Editing a minibinder against FliS

The target is the flagellar biosynthesis protein FliS from Hyphomicrobiales.

Target sequence: MPKRAVKQAGAGLVGEKVMTGNERAKAAYQETQAETSLHAGNAEEATLVVLGELLKSMRQFSENADPQGEKPEVRAHHFSRALTIIYALQSGLDLDRGGALSGKLFQIYEYARQALIKDLRSGRDDTVSSAYDALSEVLNAWQTAYQEGLDK

Starting binder: NKEEVLKLLKKQKKILEKIKEKNKEKLKEIKKKLGDDEEDKKFYKELKENLEKIMKMLFKRADKSIEEAEKE

The two are predicted to dock like this:
Amino acid sequence: MPKRAVKQAGAGLVGEKVMTGNERAKAAYQETQAETSLHAGNAEEATLVVLGELLKSMRQFSENADPQGEKPEVRAHHFSRALTIIYALQSGLDLDRGGALSGKLFQIYEYARQALIKDLRSGRDDTVSSAYDALSEVLNAWQTAYQEGLDK
Amino acid sequence: NKEEVLKLLKKQKKILEKIKEKNKEKLKEIKKKLGDDEEDKKFYKELKENLEKIMKMLFKRADKSIEEAEKE
Repeated sequence: MPKRAVKQAGAGLVGEKVMTGNERAKAAYQETQAETSLHAGNAEEATLVVLGELLKSMRQFSENADPQGEKPEVRAHHFSRALTIIYALQSGLDLDRGGALSGKLFQIYEYARQALIKDLRSGRDDTVSSAYDALSEVLNAWQTAYQEGLDK
Repeated sequence: NKEEVLKLLKKQKKILEKIKEKNKEKLKEIKKKLGDDEEDKKFYKELKENLEKIMKMLFKRADKSIEEAEKE
């Protein structure tokens, strides 16, 4: 029978929400992302937290870029931590944005990766501070858009 | 120092191996939440293939960074 759960009256906030398999799969992916983050309520919020942690490690590396400086272990630790976060962002965490890892986001993450490697080799902060600034602008814009989406 | 740089760059592959394992665990969790219909199977297959392609590319880029540092 064609009677259906969906009210046909166009203005229907009534009626059961029907999800396609693709929509259901994306929801499962996003739910899994949220469940693996103790301090985030959804996958987008978890990504914003991770991006903030990336910025913290990039700053620590930048402030200790000289391998002959006072804290070479801090330098090495935060280089590795920053790279870990960048690889996580490039490899999987952005898939929940509809699978739309934009070429621009991937390029910005790649710019940060190359900056870290370049400055590791040079022992100077030639590029990481610039990558930090670029990522900070992305994070600020993203946080603003996310908060406005919550306020709708 | 070339030797320290190479040590840290070679550590990249260990980092990528750990991320690969975490992605496998995450894929298992996603699969548990999916049904058996063809759309869910297609979504999972595409997700897995995309992640594998990205990981292969990241390993290749890590190797290239090591090669460039060795030539210095």

All structures and binding effects here are computed predictions rather than measurements.

Design 1. The edits are N23T+D37S+L58F. In the starting binder, N23 grazes target S91, D37 forms a salt bridge with target R24, and L58 rests on target Y87, Q90 and S91. This sequence is predicted to bind much more loosely, with no reliable pose. The lost charge pair or a bulkier ring at 58 could be responsible, but the edits cannot be separated. The start remains the running best.

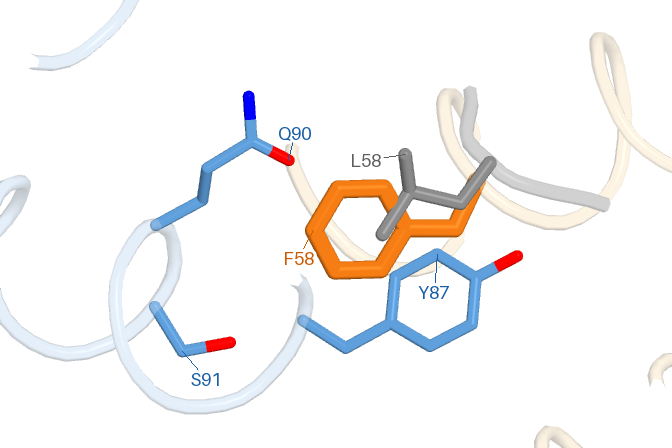
L58F beside target Y87, Q90 and S91, with the old side chain gray, the new one orange and target residues blue. Only one of the repeated predictions is pictured each time, with dashes for its possible hydrogen bonds; only those that persist from model to model count as bonds in the text.

Design 2. L9F changes a leucine on the binder's first helix that sits against target I117 and L120. The edit is expected to lower affinity sharply, and no convincing complex emerges. Phenylalanine is also hydrophobic, so its size or shape is the likely problem.

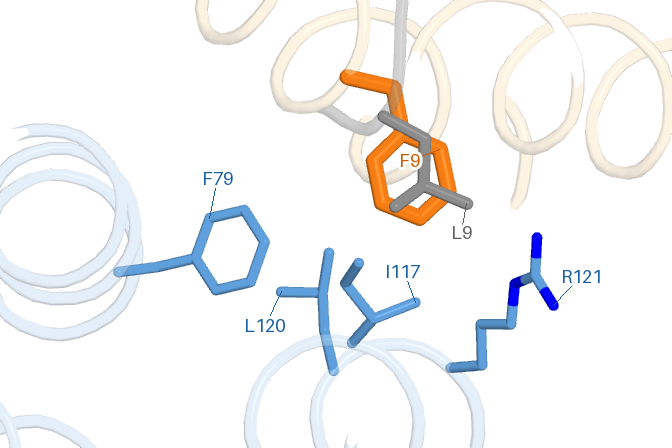
L9F with target F79, I117, L120 and R121.

Design 3. L8F replaces the neighboring leucine, which nestles among target A76, F79 and L120. Binding is expected to fall far below the running best. The binder's placement becomes uncertain, perhaps because a rigid ring cannot settle where leucine does.

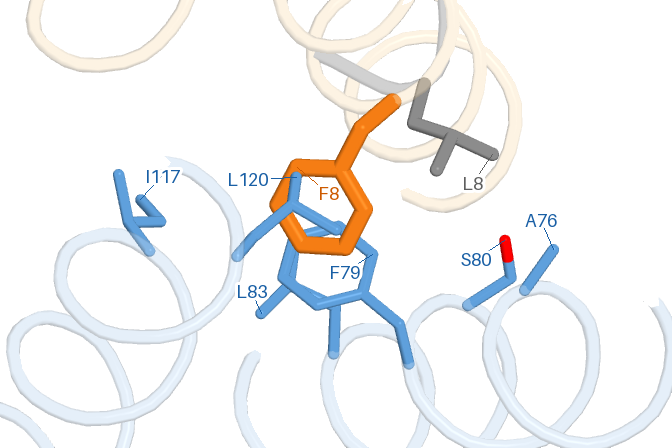
L8F, overlaid on the earlier pose, with target A76, F79, S80, L83, I117 and L120.

Design 4. L16A shortens a first-helix side chain lying on target Y87. This badly hurts predicted binding and leaves no dependable pose. Alanine probably cannot reach far enough to cover the tyrosine ring.

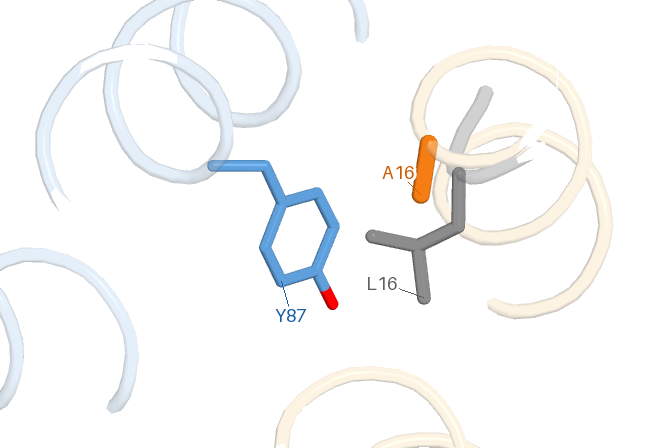
L16A, overlaid on the earlier pose, with target Y87.

Design 5. Q12H swaps a glutamine that touches target L83 and hydrogen-bonds to target Y87. The sequence is predicted to bind far more weakly, and its docking is unresolved. Histidine can form hydrogen bonds too, but may lack the reach and flexibility needed here.

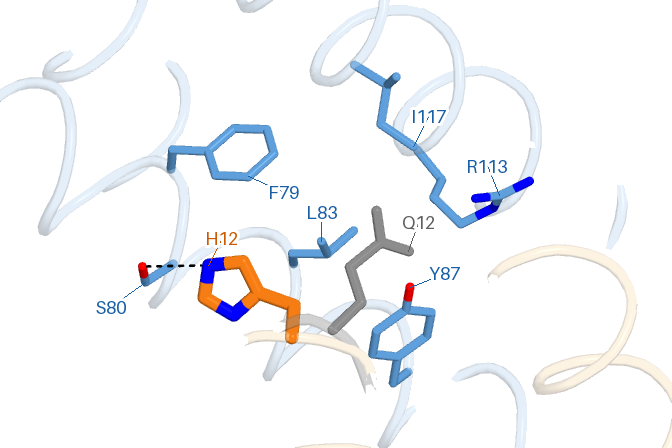
Q12H with target F79, S80, L83, Y87, R113 and I117.

Design 6. In L9I+Q12I+A69I, the old L9 contacts target I117 and L120, Q12 contacts target L83 and Y87, and second-helix A69 just brushes target R121. The combination is expected to cut affinity severely, with no trustworthy pose. Isoleucine removes the polar group at 12 and changes the shape at 9, though neither can be singled out.

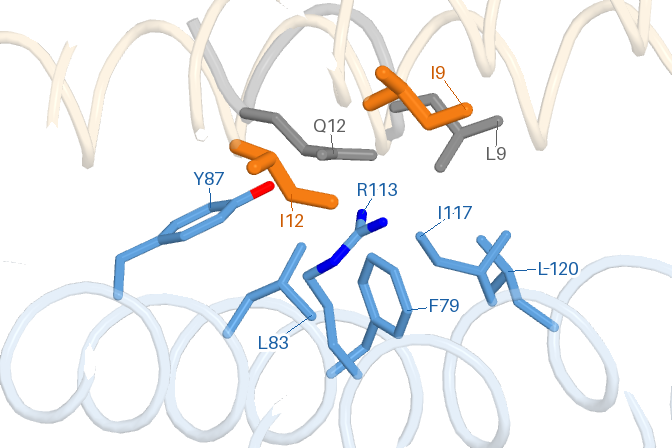
Q12I and L9I, overlaid on the earlier pose, with target F79, L83, Y87, R113, I117 and L120.

Design 7. I19S alters another first-helix residue leaning on target Y87. Binding is expected to decrease relative to the running best. The serine keeps no steady contact with the target, which suggests, as with L16A, that Y87 benefits from hydrophobic cover.

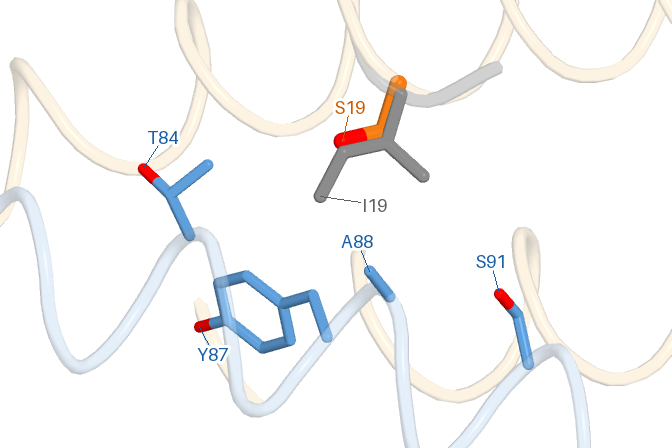
I19S with target T84, Y87, A88 and S91.

Design 8. F43L changes a second-helix ring that rests on target A25. The predicted harm to binding is large, and the binder finds no clear position. Leucine may be too small to replace an aromatic ring, although one contact with alanine hardly explains so big an effect.

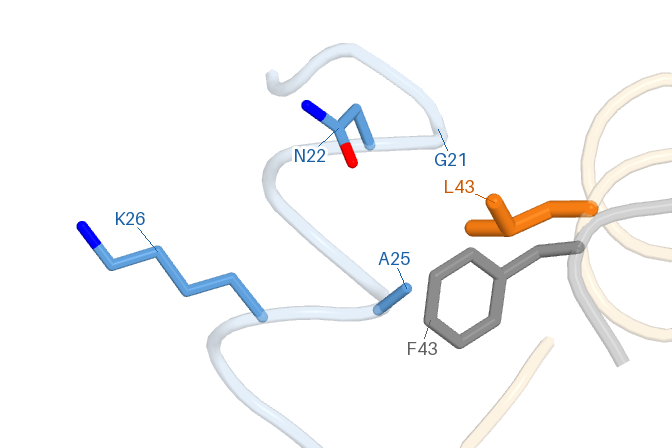
F43L with target G21, N22, A25 and K26.

Design 9. S65E replaces a second-helix serine that only skims target R113 and I117. This sequence is predicted to bind much more tightly and becomes the running best. E65 forms a salt bridge with target R113, hydrogen-bonds to Q114 and lies against I117, while binder I54 moves from target S91 to F106. Glutamate probably supplies both reach and a complementary charge, especially since binder R61 puts a positive charge near target R113.

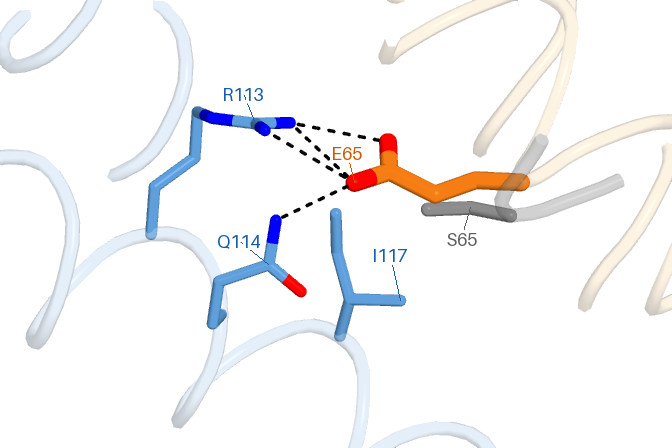
S65E with target R113, Q114 and I117.

Design 10. L58K, made with E65 in place, changes the leucine against target Y87 and Q90. It is expected to lower affinity greatly, and no credible pose remains. A charge is probably costly where leucine covers the tyrosine.

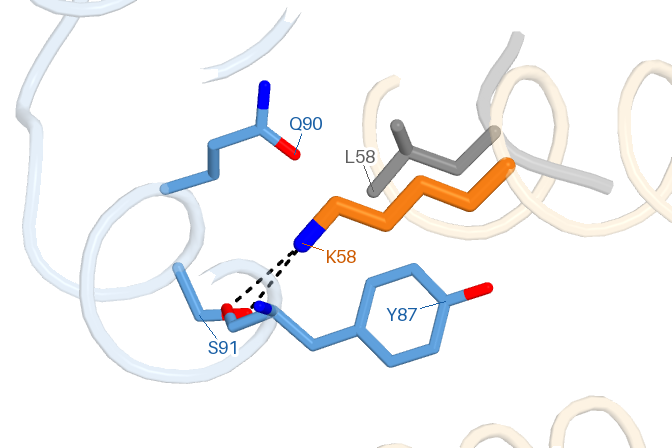
L58K with target Y87, Q90 and S91.

Design 11. Next is K26E+E39D+F43Y. Binder K26 hydrogen-bonds to target Q33, E39 touches target G21 and hydrogen-bonds to its backbone, and F43 sits on target A25. Binding is expected to increase, and all three edits are carried forward. The pose shifts: E26 and D39 have no lasting target contacts, binder I30 leaves target Y29, and Y43 lies against target R97. Binder N50 now touches target D94 and hydrogen-bonds to the backbone of L93 and L95. Engaging this loop may outweigh the losses, but no single edit can take the credit.

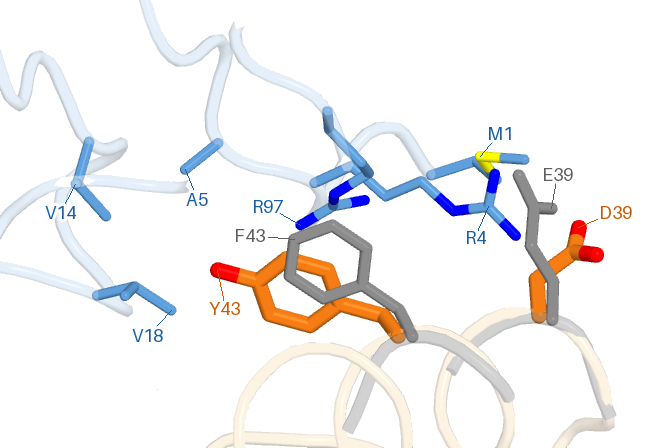
F43Y and E39D, with the old binder overlaid on the new pose, and target M1, R4, A5, V14, V18 and R97.

Design 12. E46D shortens a second-helix glutamate in only marginal contact with target D96 and R97. It neither helps nor hurts predicted binding appreciably and is not kept. The pose moves, but D46 still only grazes the same pair, so preserving the charge may be enough here.

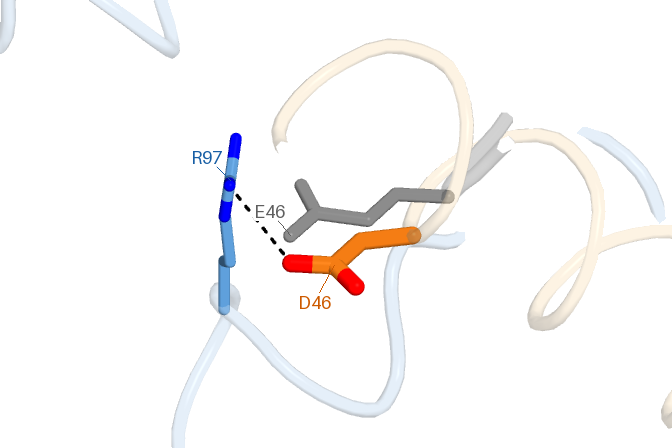
E46D with target R97.

Design 13. L8Y changes the leucine held by target A76, F79 and L120. The sequence is predicted to bind much more loosely. In a shifted pose, Y8 keeps A76 and L120 but loses F79, and binder V5 comes off target L120. As with phenylalanine, the ring seems a poor fit.

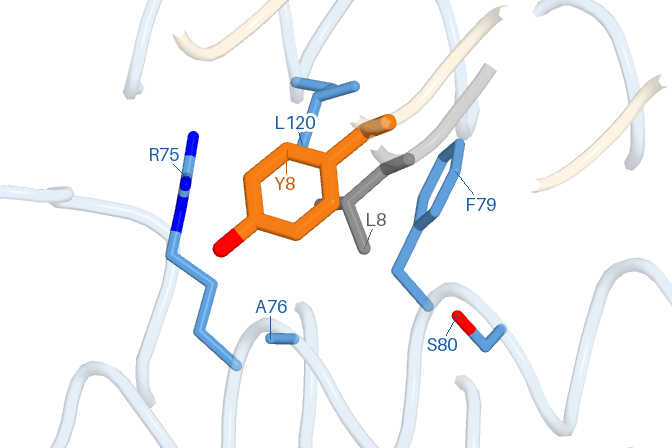
L8Y with target R75, A76, F79, S80 and L120.

Design 14. N1K replaces the binder's first residue, which hydrogen-bonds to the backbone of target R121. The edit is expected to lower affinity. The pose shifts, K1 merely brushes target P67, and binder Q12 loses its hydrogen bond to the backbone of target S80. Those lost bonds are a plausible cause, and nearby target arginines may also disfavor lysine.

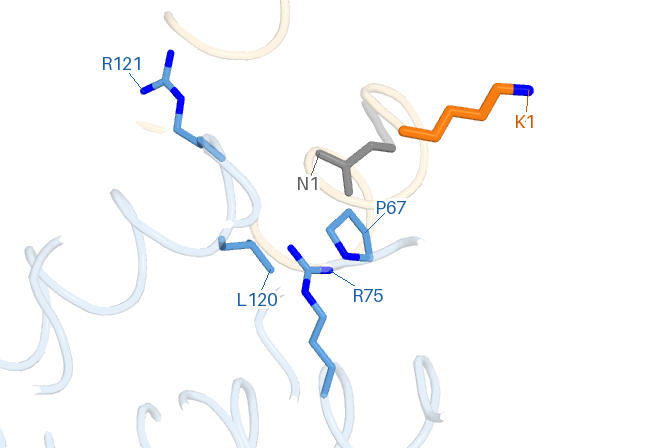
N1K with target P67, R75, L120 and R121.

Design 15. L8I puts an isomer in place of the leucine contacting target A76, F79 and L120. Binding is expected to drop steeply from the running best. I8 keeps F79 and L120 but misses A76, and in the shifted pose binder E72 loses its salt bridge with target R121. Binder Q12 trades the backbone of target S80 for its side chain and gains contact with Y87. All three substitutions suggest that position 8 depends on leucine's particular shape.

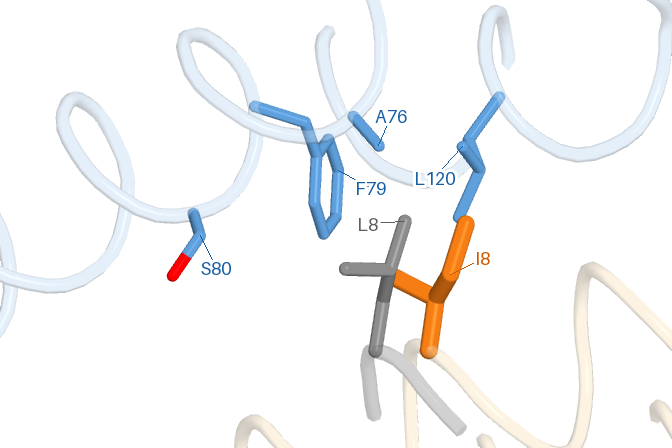
L8I with target A76, F79, S80 and L120.

Design 16. A69V enlarges the alanine that scarcely reaches target R121. This helps predicted binding and gives a new running best. V69 settles against R121, and binder Q12 gains a hydrogen bond to the backbone of target T84. Valine probably covers the nonpolar part of the arginine. The isoleucine tried here in design 6 came with other edits, so it sets no size limit.

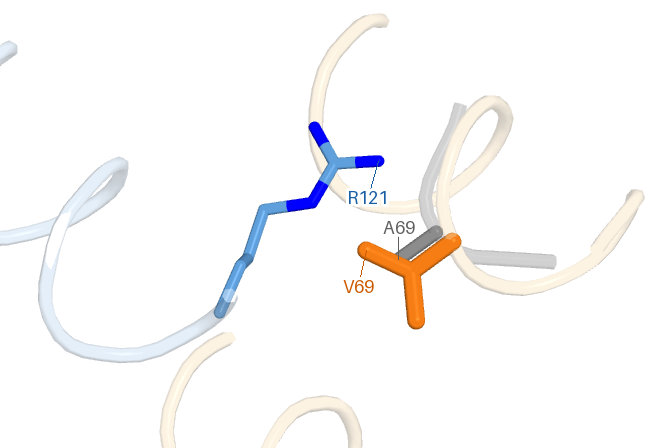
A69V with target R121.

Design 17. In E26R+K33A+E65S, binder E26 and K33 start without steady target contacts, while E65 pairs with target R113 and touches I117. The sequence is predicted to bind far more loosely and is dropped. In a shifted pose, R26 meets target Y29, A33 touches and backbone-bonds to target R24, and binder L47 reaches target L95. However, S65 hardly touches R113 or I117, binder Y43 and E46 lose target R97, and N50 loses its bond to target L93. Design 9 makes the reversal at 65 a likely contributor, though the other edits may matter too.

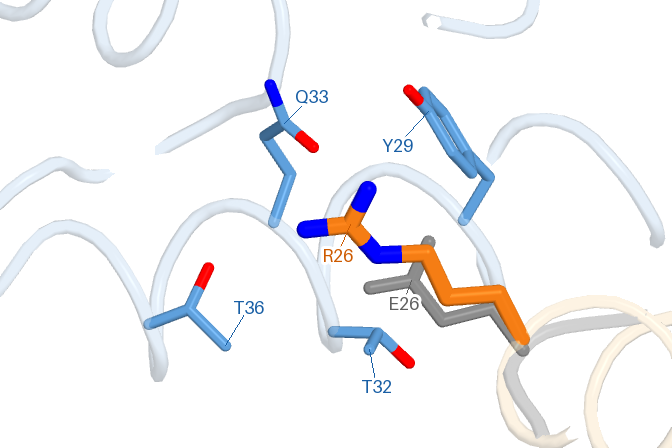
E26R, with the old binder overlaid on the new pose, and target Y29, T32, Q33 and T36.

The best overall is design 16, carrying K26E+E39D+F43Y+S65E+A69V. It has a confidently modelled interface and is predicted to bind far better than the start.

Final binder: NKEEVLKLLKKQKKILEKIKEKNKEELKEIKKKLGDDEDDKKYYKELKENLEKIMKMLFKRADKEIEEVEKE

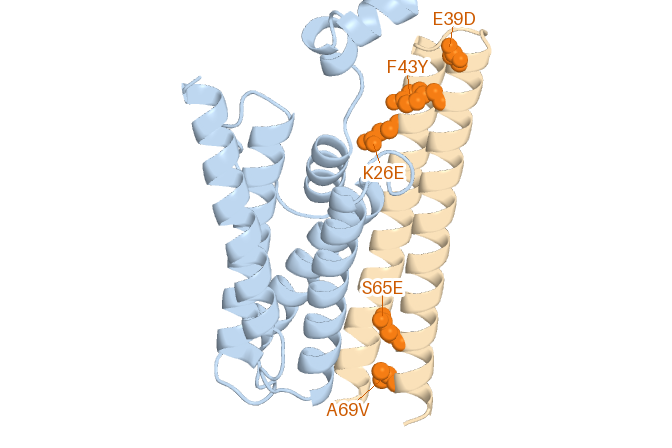
The final complex, with the target pale blue, the binder pale orange and side chains that differ from the start as orange spheres.

For this target, the predictions favor well-fitted aliphatic side chains at the core: binder L8 against target A76, F79 and L120, L9 against target I117, and L16, I19 and L58 around target Y87. Among these they favor glutamine at 12, which in the final model hydrogen-bonds to target S80 and T84.

Around that core, they favor acids facing the target's arginines. Binder E65 with target R113 has the clearest support, and the final model also pairs binder E4 with target R75, E46 with R97, and both E68 and E72 with R121. Valine at 69 adds packing on target R121, while binder Y43 and N50 engage the target loop from L93 to R97.

The predictions argue against rings at 8, 9 or 12, isoleucine at 8, small residues at 16 or 19, leucine at 43, lysine at 1 or 58, and giving up the glutamate at 65.